User: How can a nanobody grip a strand and loop where charged side chains, hydrophobic ones and exposed backbone lie side by side? That is the problem at this site on a STAS domain-containing protein from Arthrobacter.

Target: MDPKLRVVVRVDMDRESAQIEVRGHVTTRNIVALYSLVRRTSALASGLGVIINLQHARIEAAALEELHNCSQSEHLPGYVDPAGEACRLRVIDPPGSGAAAGLAMAGAAG

Starting nanobody: QVQLQESGGGLVQAGGSLRLSCAASGNIFSIRSVGWYRQAPGKEREFVAAISSRGHTLYADSVKGRFTISRDNAKNTVYLQMNSLKPEDTAVYYCASGFPRYWGQGTQVTVSS

Co-folded model of the target and the binder:
Amino acid sequence: MDPKLRVVVRVDMDRESAQIEVRGHVTTRNIVALYSLVRRTSALASGLGVIINLQHARIEAAALEELHNCSQSEHLPGYVDPAGEACRLRVIDPPGSGAAAGLAMAGAAG
Amino acid sequence: QVQLQESGGGLVQAGGSLRLSCAASGNIFSIRSVGWYRQAPGKEREFVAAISSRGHTLYADSVKGRFTISRDNAKNTVYLQMNSLKPEDTAVYYCASGFPRYWGQGTQVTVSS
Repeated sequence: MDPKLRVVVRVDMDRESAQIEVRGHVTTRNIVALYSLVRRTSALASGLGVIINLQHARIEAAALEELHNCSQSEHLPGYVDPAGEACRLRVIDPPGSGAAAGLAMAGAAG
Repeated sequence: QVQLQESGGGLVQAGGSLRLSCAASGNIFSIRSVGWYRQAPGKEREFVAAISSRGHTLYADSVKGRFTISRDNAKNTVYLQMNSLKPEDTAVYYCASGFPRYWGQGTQVTVSS
């Protein structure tokens, strides 16, 4: 069986935020399930920010890049939300994220 | 580190009602946003309802119109009134404030068909 993402949504209405804690391995194949959850969570209340917490997850570099692009643009991909509703999204990176690994592979001390 | 204690679970027939309570312990927790969550066997824990310190409420689609979250400031307690219960509502129910890193033991709700 393909590993499934394990997710728990936590809501703090005084902070106007929901945190999605993700466990498992996020891939470009299963990330659509995460995007669907983000959209439903954001829609629970007007102005509700969404935090994707990857501190206990593994994630493919391409999938992580895609999440960061969505965070910067404040929109989910069009195949998830064709209406293009704004979605305030933040990402907490996993330990040893691909960006850190990429810098190490470059090898330059400078 | 806020300690919250769930109570009020039990066995009830489909169509029945049950009221859960979430009481704060210790003096770290004041009236703040409190959420109810549930976990059925073999499923991930899911959001059910939340109430802000000012009384604004939010519900998961699966429970809208059947569940009502409320609070009693004098008792530092949050309630979840569950009406028109279905077998699909069978789960351990948890309450929590903020973005908890740990969960209590919860209270079991079992809805028989």

Advisor: It has to combine packing with hydrogen bonds. Initially, the nanobody's framework and binding loops (CDRs) lie mainly along target Arg10 to Asp14. Numbering is sequential along each chain. All structures and outcomes here are computed, not measured.

User: The first trial swaps the nanobody's serine 30 to arginine, histidine 56 to threonine and arginine 101 to lysine. What happens?

Advisor: This is predicted to be beneficial, and all three swaps enter the working design. The contacts don't explain why: position 30 (CDR1) has no stable partner, 56 (CDR2) still grazes target Met13, and 101 (CDR3) loses a marginal contact with target Gln55.

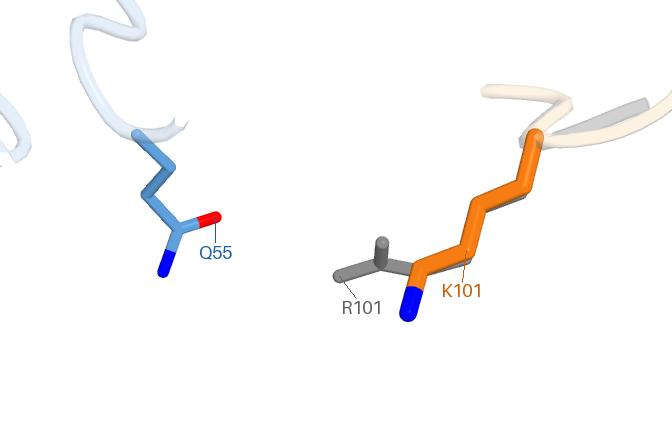
Arginine 101 to lysine near target Gln55, with the old side chain gray, the new orange and the target blue. Here and below, any dashes link polar atoms that lie close in one sampled model; the text goes by what most predictions agree on, which may be fewer bonds.

User: What about serine 53 to glutamate, threonine 56 to valine and leucine 58 to threonine?

Advisor: These CDR2 swaps are predicted to destabilize the complex greatly, leaving no reliable pose. Ser53 hydrogen-bonds to target Asp14, which glutamate might repel, while Leu58 rests against target Met13, Leu44 and Ala45. The working design stays, as after any loss.

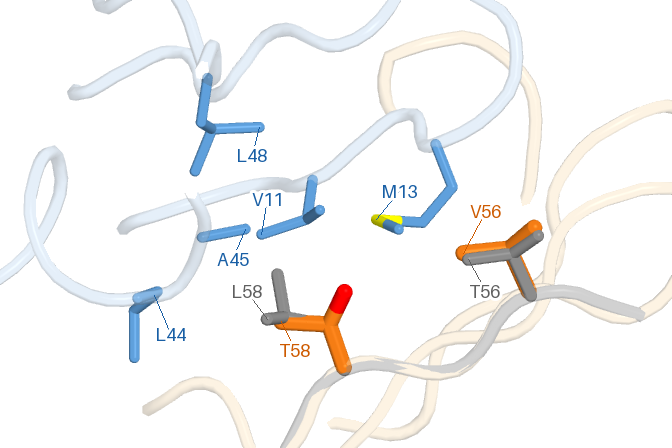
Leucine 58 to threonine and threonine 56 to valine, overlaid near target Met13 and Leu44.

User: And arginine 32 to lysine, serine 53 to glutamate and leucine 58 to threonine?

Advisor: The variant is predicted to bind far more weakly, and its placement is uncertain. Arg32 in CDR1 only brushes target Asp14, so glutamate beside that acid is again a suspect.

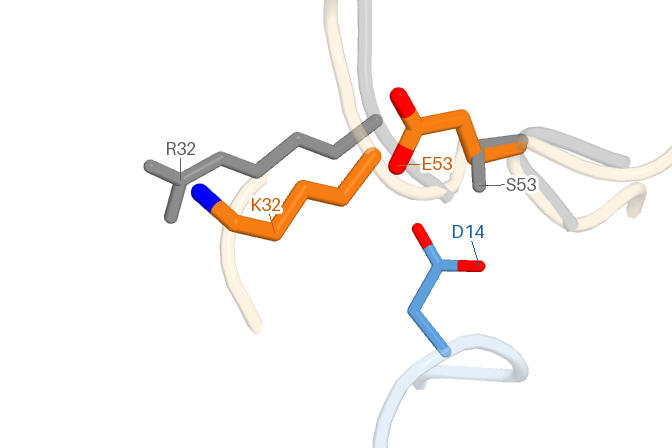
Arginine 32 to lysine and serine 53 to glutamate, overlaid near target Asp14.

User: Tyrosine 59 to arginine, glycine 98 to aspartate and phenylalanine 99 to serine?

Advisor: This is predicted to be strongly deleterious, with no dependable pose. Phe99 in CDR3 spans target Arg10 to Asp12, Ser17 to Gln19, and Ile51, a surface serine probably cannot cover.

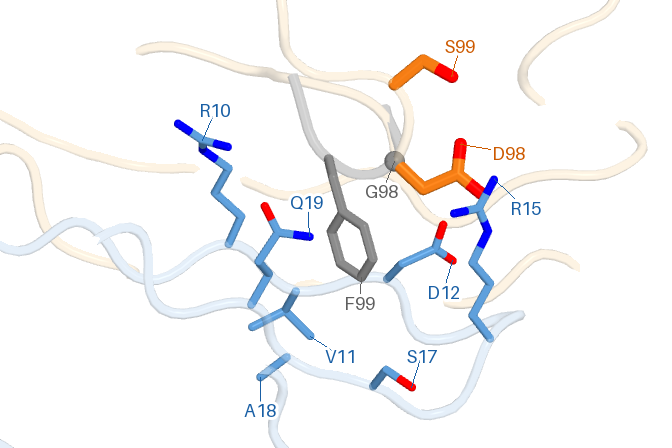
Phenylalanine 99 to serine and glycine 98 to aspartate, overlaid near target Arg10 and Asp12.

User: Glycine 98 to glutamate, phenylalanine 99 to leucine and proline 100 to tyrosine?

Advisor: Much weaker binding is predicted. Glu98 brings a like charge near target Asp12, and Leu99 keeps none of the ring's steady contacts. Tyr100 retains the backbone hydrogen bond to target Arg10 but loses proline's packing. New contact between framework Trp103 and target Val8 apparently cannot compensate.

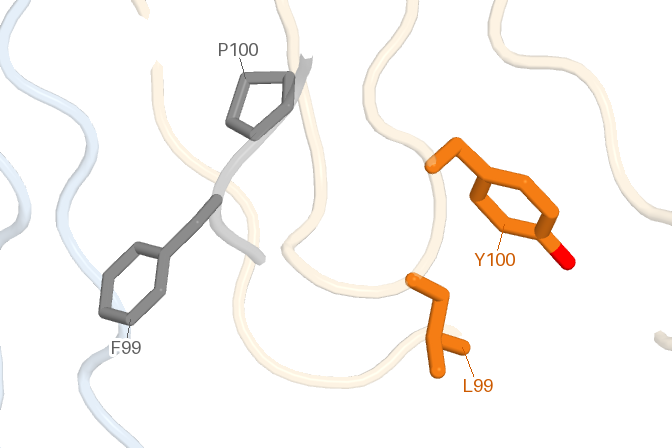
Phenylalanine 99 to leucine and proline 100 to tyrosine, superimposed.

User: Leucine 58 to asparagine, glycine 98 to alanine and phenylalanine 99 to histidine?

Advisor: Together they are predicted to destabilize the complex severely. No clear pose emerges, but making both Leu58 and Phe99 polar plausibly costs hydrophobic packing.

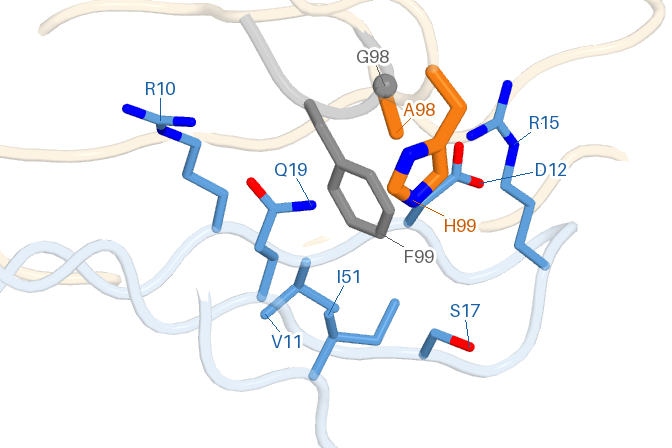
Phenylalanine 99 to histidine and glycine 98 to alanine, overlaid near target Val11 and Asp12.

User: Arginine 32 to glutamine, threonine 56 to serine and tyrosine 59 to aspartate?

Advisor: These are predicted to be highly deleterious, leaving the pose unresolved. The old residues only graze target Asp14, Met13 and Leu44, respectively, so contacts don't explain the loss.

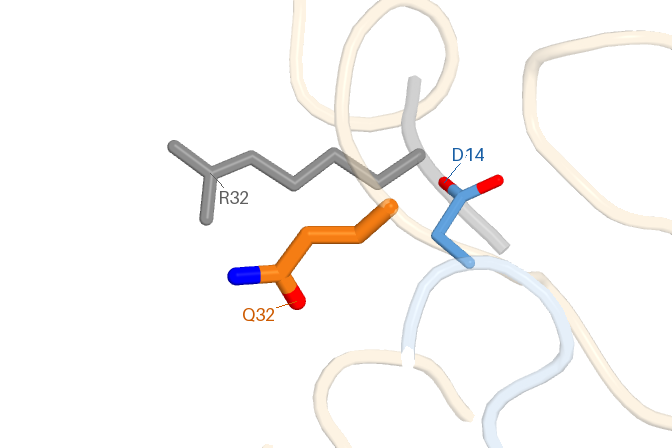
Arginine 32 to glutamine, overlaid near target Asp14.

User: Tyrosine 59 to isoleucine, phenylalanine 99 to asparagine and proline 100 to valine?

Advisor: This nanobody is predicted to bind much more weakly. It shifts, with Asn99 merely brushing target Asp14 and Val100 losing target Arg10. Binder Arg32 gains a salt bridge to target Asp14, but binder Ser33 loses its hydrogen bond to target Met13's backbone.

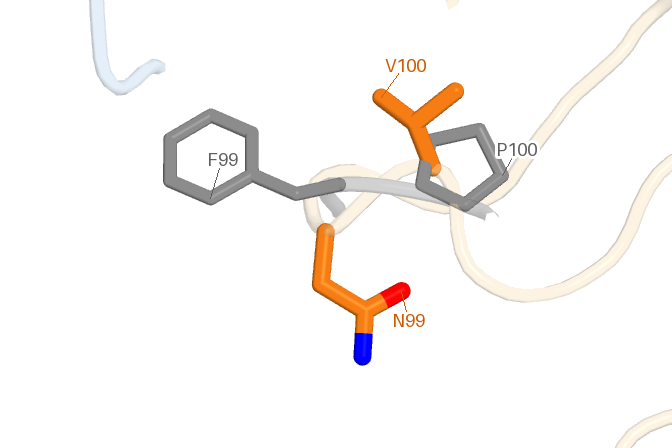
Phenylalanine 99 to asparagine and proline 100 to valine, superimposed.

User: Isoleucine 51 to valine, glycine 98 to aspartate and proline 100 to isoleucine?

Advisor: A large destabilization is predicted, without a trustworthy pose. Gly98 lies near target Asp12, which could repel aspartate, and replacing the rigid Pro100 may loosen the hold on target Arg10.

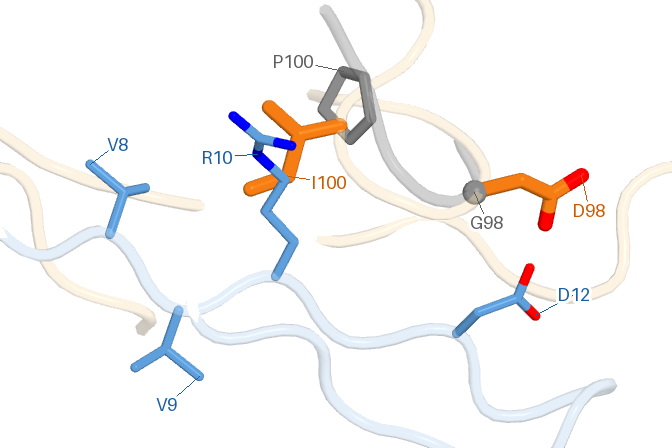
Proline 100 to isoleucine and glycine 98 to aspartate, overlaid near target Arg10 and Asp12.

User: Arginine 32 to asparagine, serine 53 to arginine and threonine 56 to isoleucine?

Advisor: The set is predicted to be very deleterious. In a shifted pose, Asn32 hydrogen-bonds to target Asp14, and Ile56 meets target Met13, Glu16 and Gly47. However, position 53 loses its bonds to target Asp14, and framework Tyr37 stops packing against target Arg10.

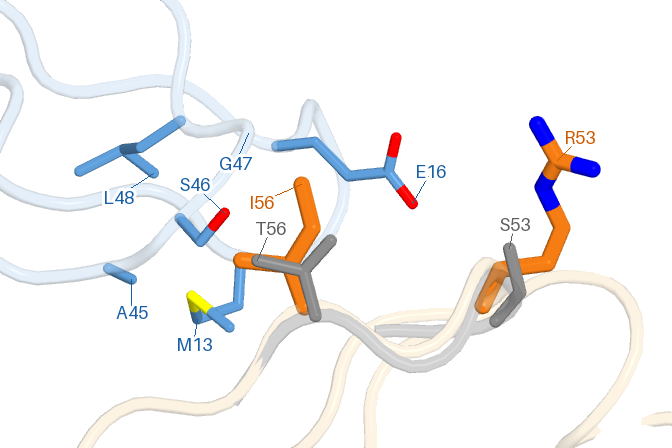
Threonine 56 to isoleucine and serine 53 to arginine, overlaid near target Met13 and Glu16.

User: Serine 33 to isoleucine, phenylalanine 99 to leucine and proline 100 to leucine?

Advisor: Binding is predicted to be far weaker, with no settled pose. Ser33 in CDR1 hydrogen-bonds to target Met13's backbone, which isoleucine's side chain cannot do, though the CDR3 swaps may also contribute.

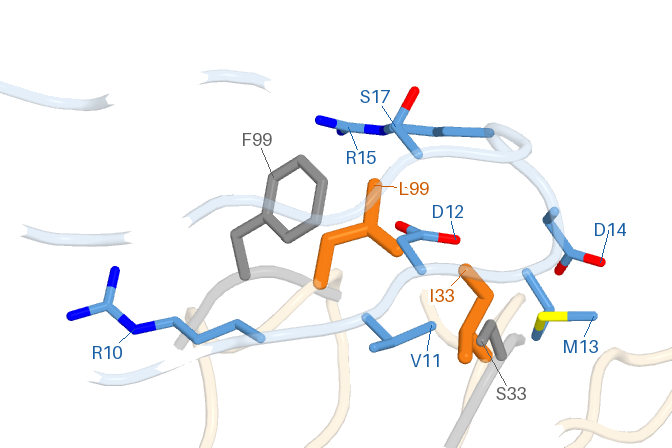
Phenylalanine 99 to leucine and serine 33 to isoleucine, overlaid near target Asp12 and Met13.

User: Isoleucine 51 to leucine, serine 52 to glutamate and leucine 58 to arginine?

Advisor: They are predicted to destabilize the complex sharply, and the pose is uncertain. Ser52 and Leu58 in CDR2 both touch target Met13, whose nonpolar side chain probably suits charged neighbours poorly.

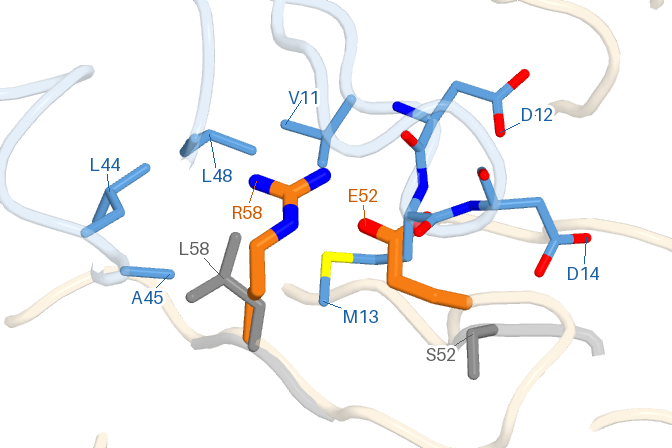
Leucine 58 to arginine and serine 52 to glutamate, overlaid near target Met13 and Leu44.

User: Serine 53 to leucine, tyrosine 59 to phenylalanine and phenylalanine 99 to tyrosine?

Advisor: This trial is predicted to be strongly deleterious, yielding no reliable placement. Leucine lacks Ser53's hydroxyl for bonding to target Asp14, and tyrosine's added hydroxyl might fit poorly at 99.

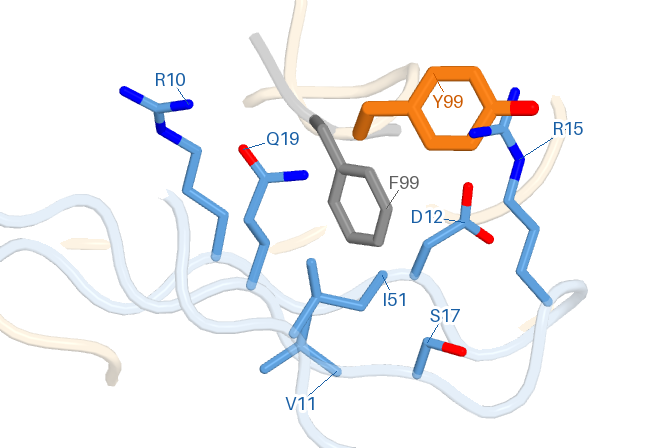
Phenylalanine 99 to tyrosine, overlaid near target Arg10 and Gln19.

User: Serine 33 to histidine, glycine 98 to arginine and phenylalanine 99 to asparagine?

Advisor: The variant is predicted to bind far more weakly and cannot be placed confidently. Enlarging two small residues beside target Asp12 may cause crowding, and Phe99's ring is gone too.

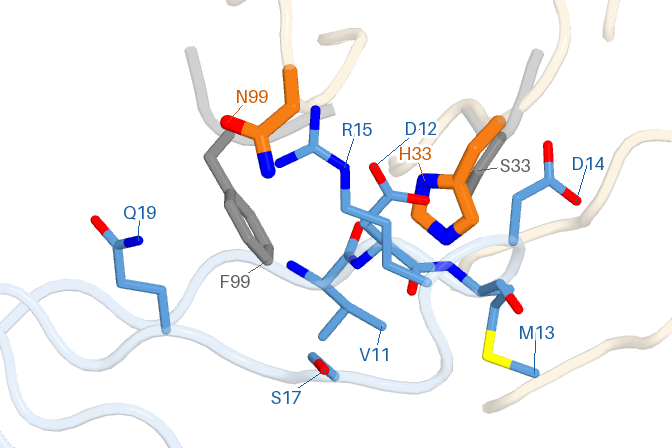
Phenylalanine 99 to asparagine and serine 33 to histidine, overlaid near target Asp12 and Met13.

User: Leucine 58 to phenylalanine, phenylalanine 99 to glutamate and proline 100 to leucine?

Advisor: Severe destabilization is predicted, with no convincing pose. Glutamate would replace aromatic packing with negative charge near target Asp12, and Phe58 might crowd target Leu44.

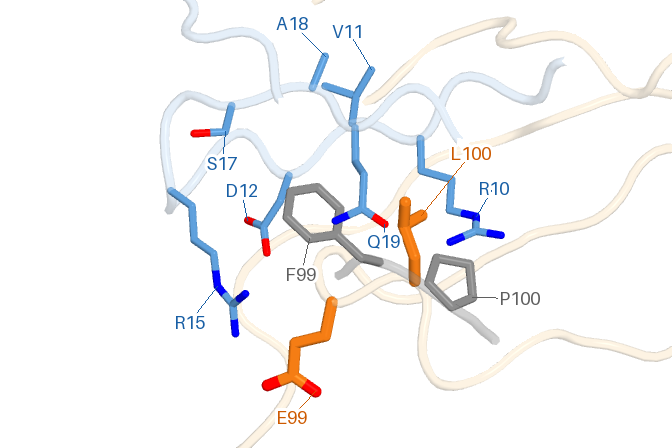
Phenylalanine 99 to glutamate and proline 100 to leucine, overlaid near target Arg10 and Asp12.

User: Arginine 32 to tyrosine, serine 33 to alanine and serine 52 to asparagine?

Advisor: The combination is predicted to be highly deleterious, and its pose is unclear. Alanine removes Ser33's hydroxyl, the likely partner of target Met13's backbone, while Asn52 may fit less snugly against that methionine.

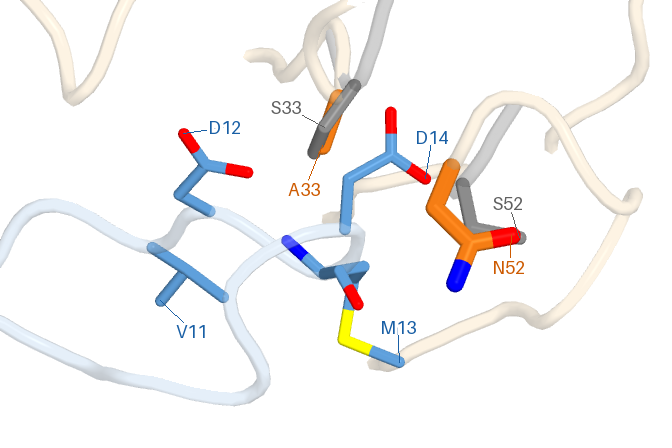
Serine 33 to alanine and serine 52 to asparagine, overlaid near target Met13 and Asp14.

User: Arginine 32 to lysine, threonine 56 to valine and leucine 58 to threonine?

Advisor: These are predicted to stabilize the complex and join the working design. Thr58 still touches target Met13 and Leu44, loses Ala45, and adds a hydrogen bond to Leu44's backbone, a plausible source of the gain. Lys32 and Val56 remain peripheral, and Phe99 loses contact with target Ile51.

All three swaps appeared earlier in losing variants containing Glu53, which suggests that the glutamate caused those losses.

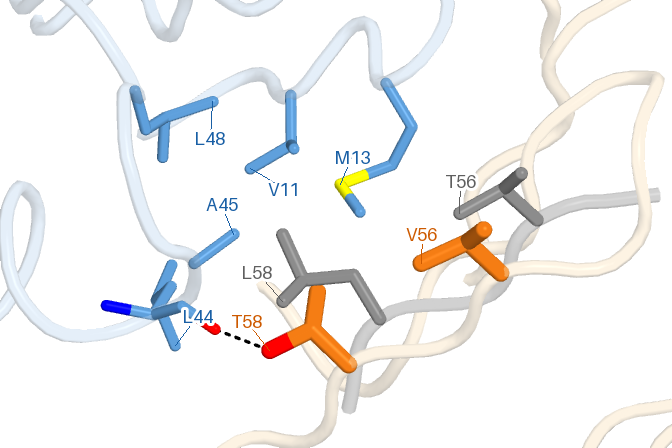
Leucine 58 to threonine and threonine 56 to valine near target Met13 and Leu44.

User: Which design is best overall?

Advisor: The current working design, which is predicted to bind far more tightly than the start. It carries Arg30, Lys32, Val56, Thr58 and Lys101.

Final nanobody: QVQLQESGGGLVQAGGSLRLSCAASGNIFRIKSVGWYRQAPGKEREFVAAISSRGVTTYADSVKGRFTISRDNAKNTVYLQMNSLKPEDTAVYYCASGFPKYWGQGTQVTVSS

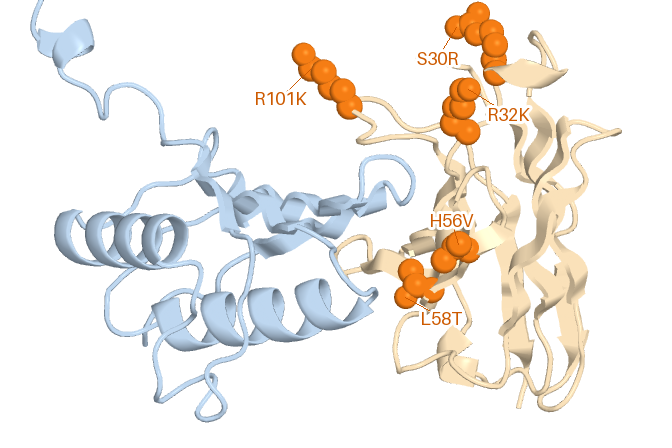
The final complex, with the target pale blue, the binder pale orange and side chains that differ from the start as orange spheres.

User: What does this target want from a binder?

Advisor: The predictions favor aromatic Phe99 across the target's strands, Pro100 against target Arg10, and framework Tyr37 and Phe47 at target Val11. Along the target's Met13 and Asp14 loop, they favor small serines at binder positions 33, 52 and 53. At 58, they favor threonine, which can both pack and hydrogen-bond against target Leu44.

Because the swaps came in groups, individual preferences are inferences. The predictions argue against acids at binder positions 53 or 98 near the target's aspartates, charges beside target Met13, bulk in place of those serines, and replacing the binder's Phe99 or Pro100.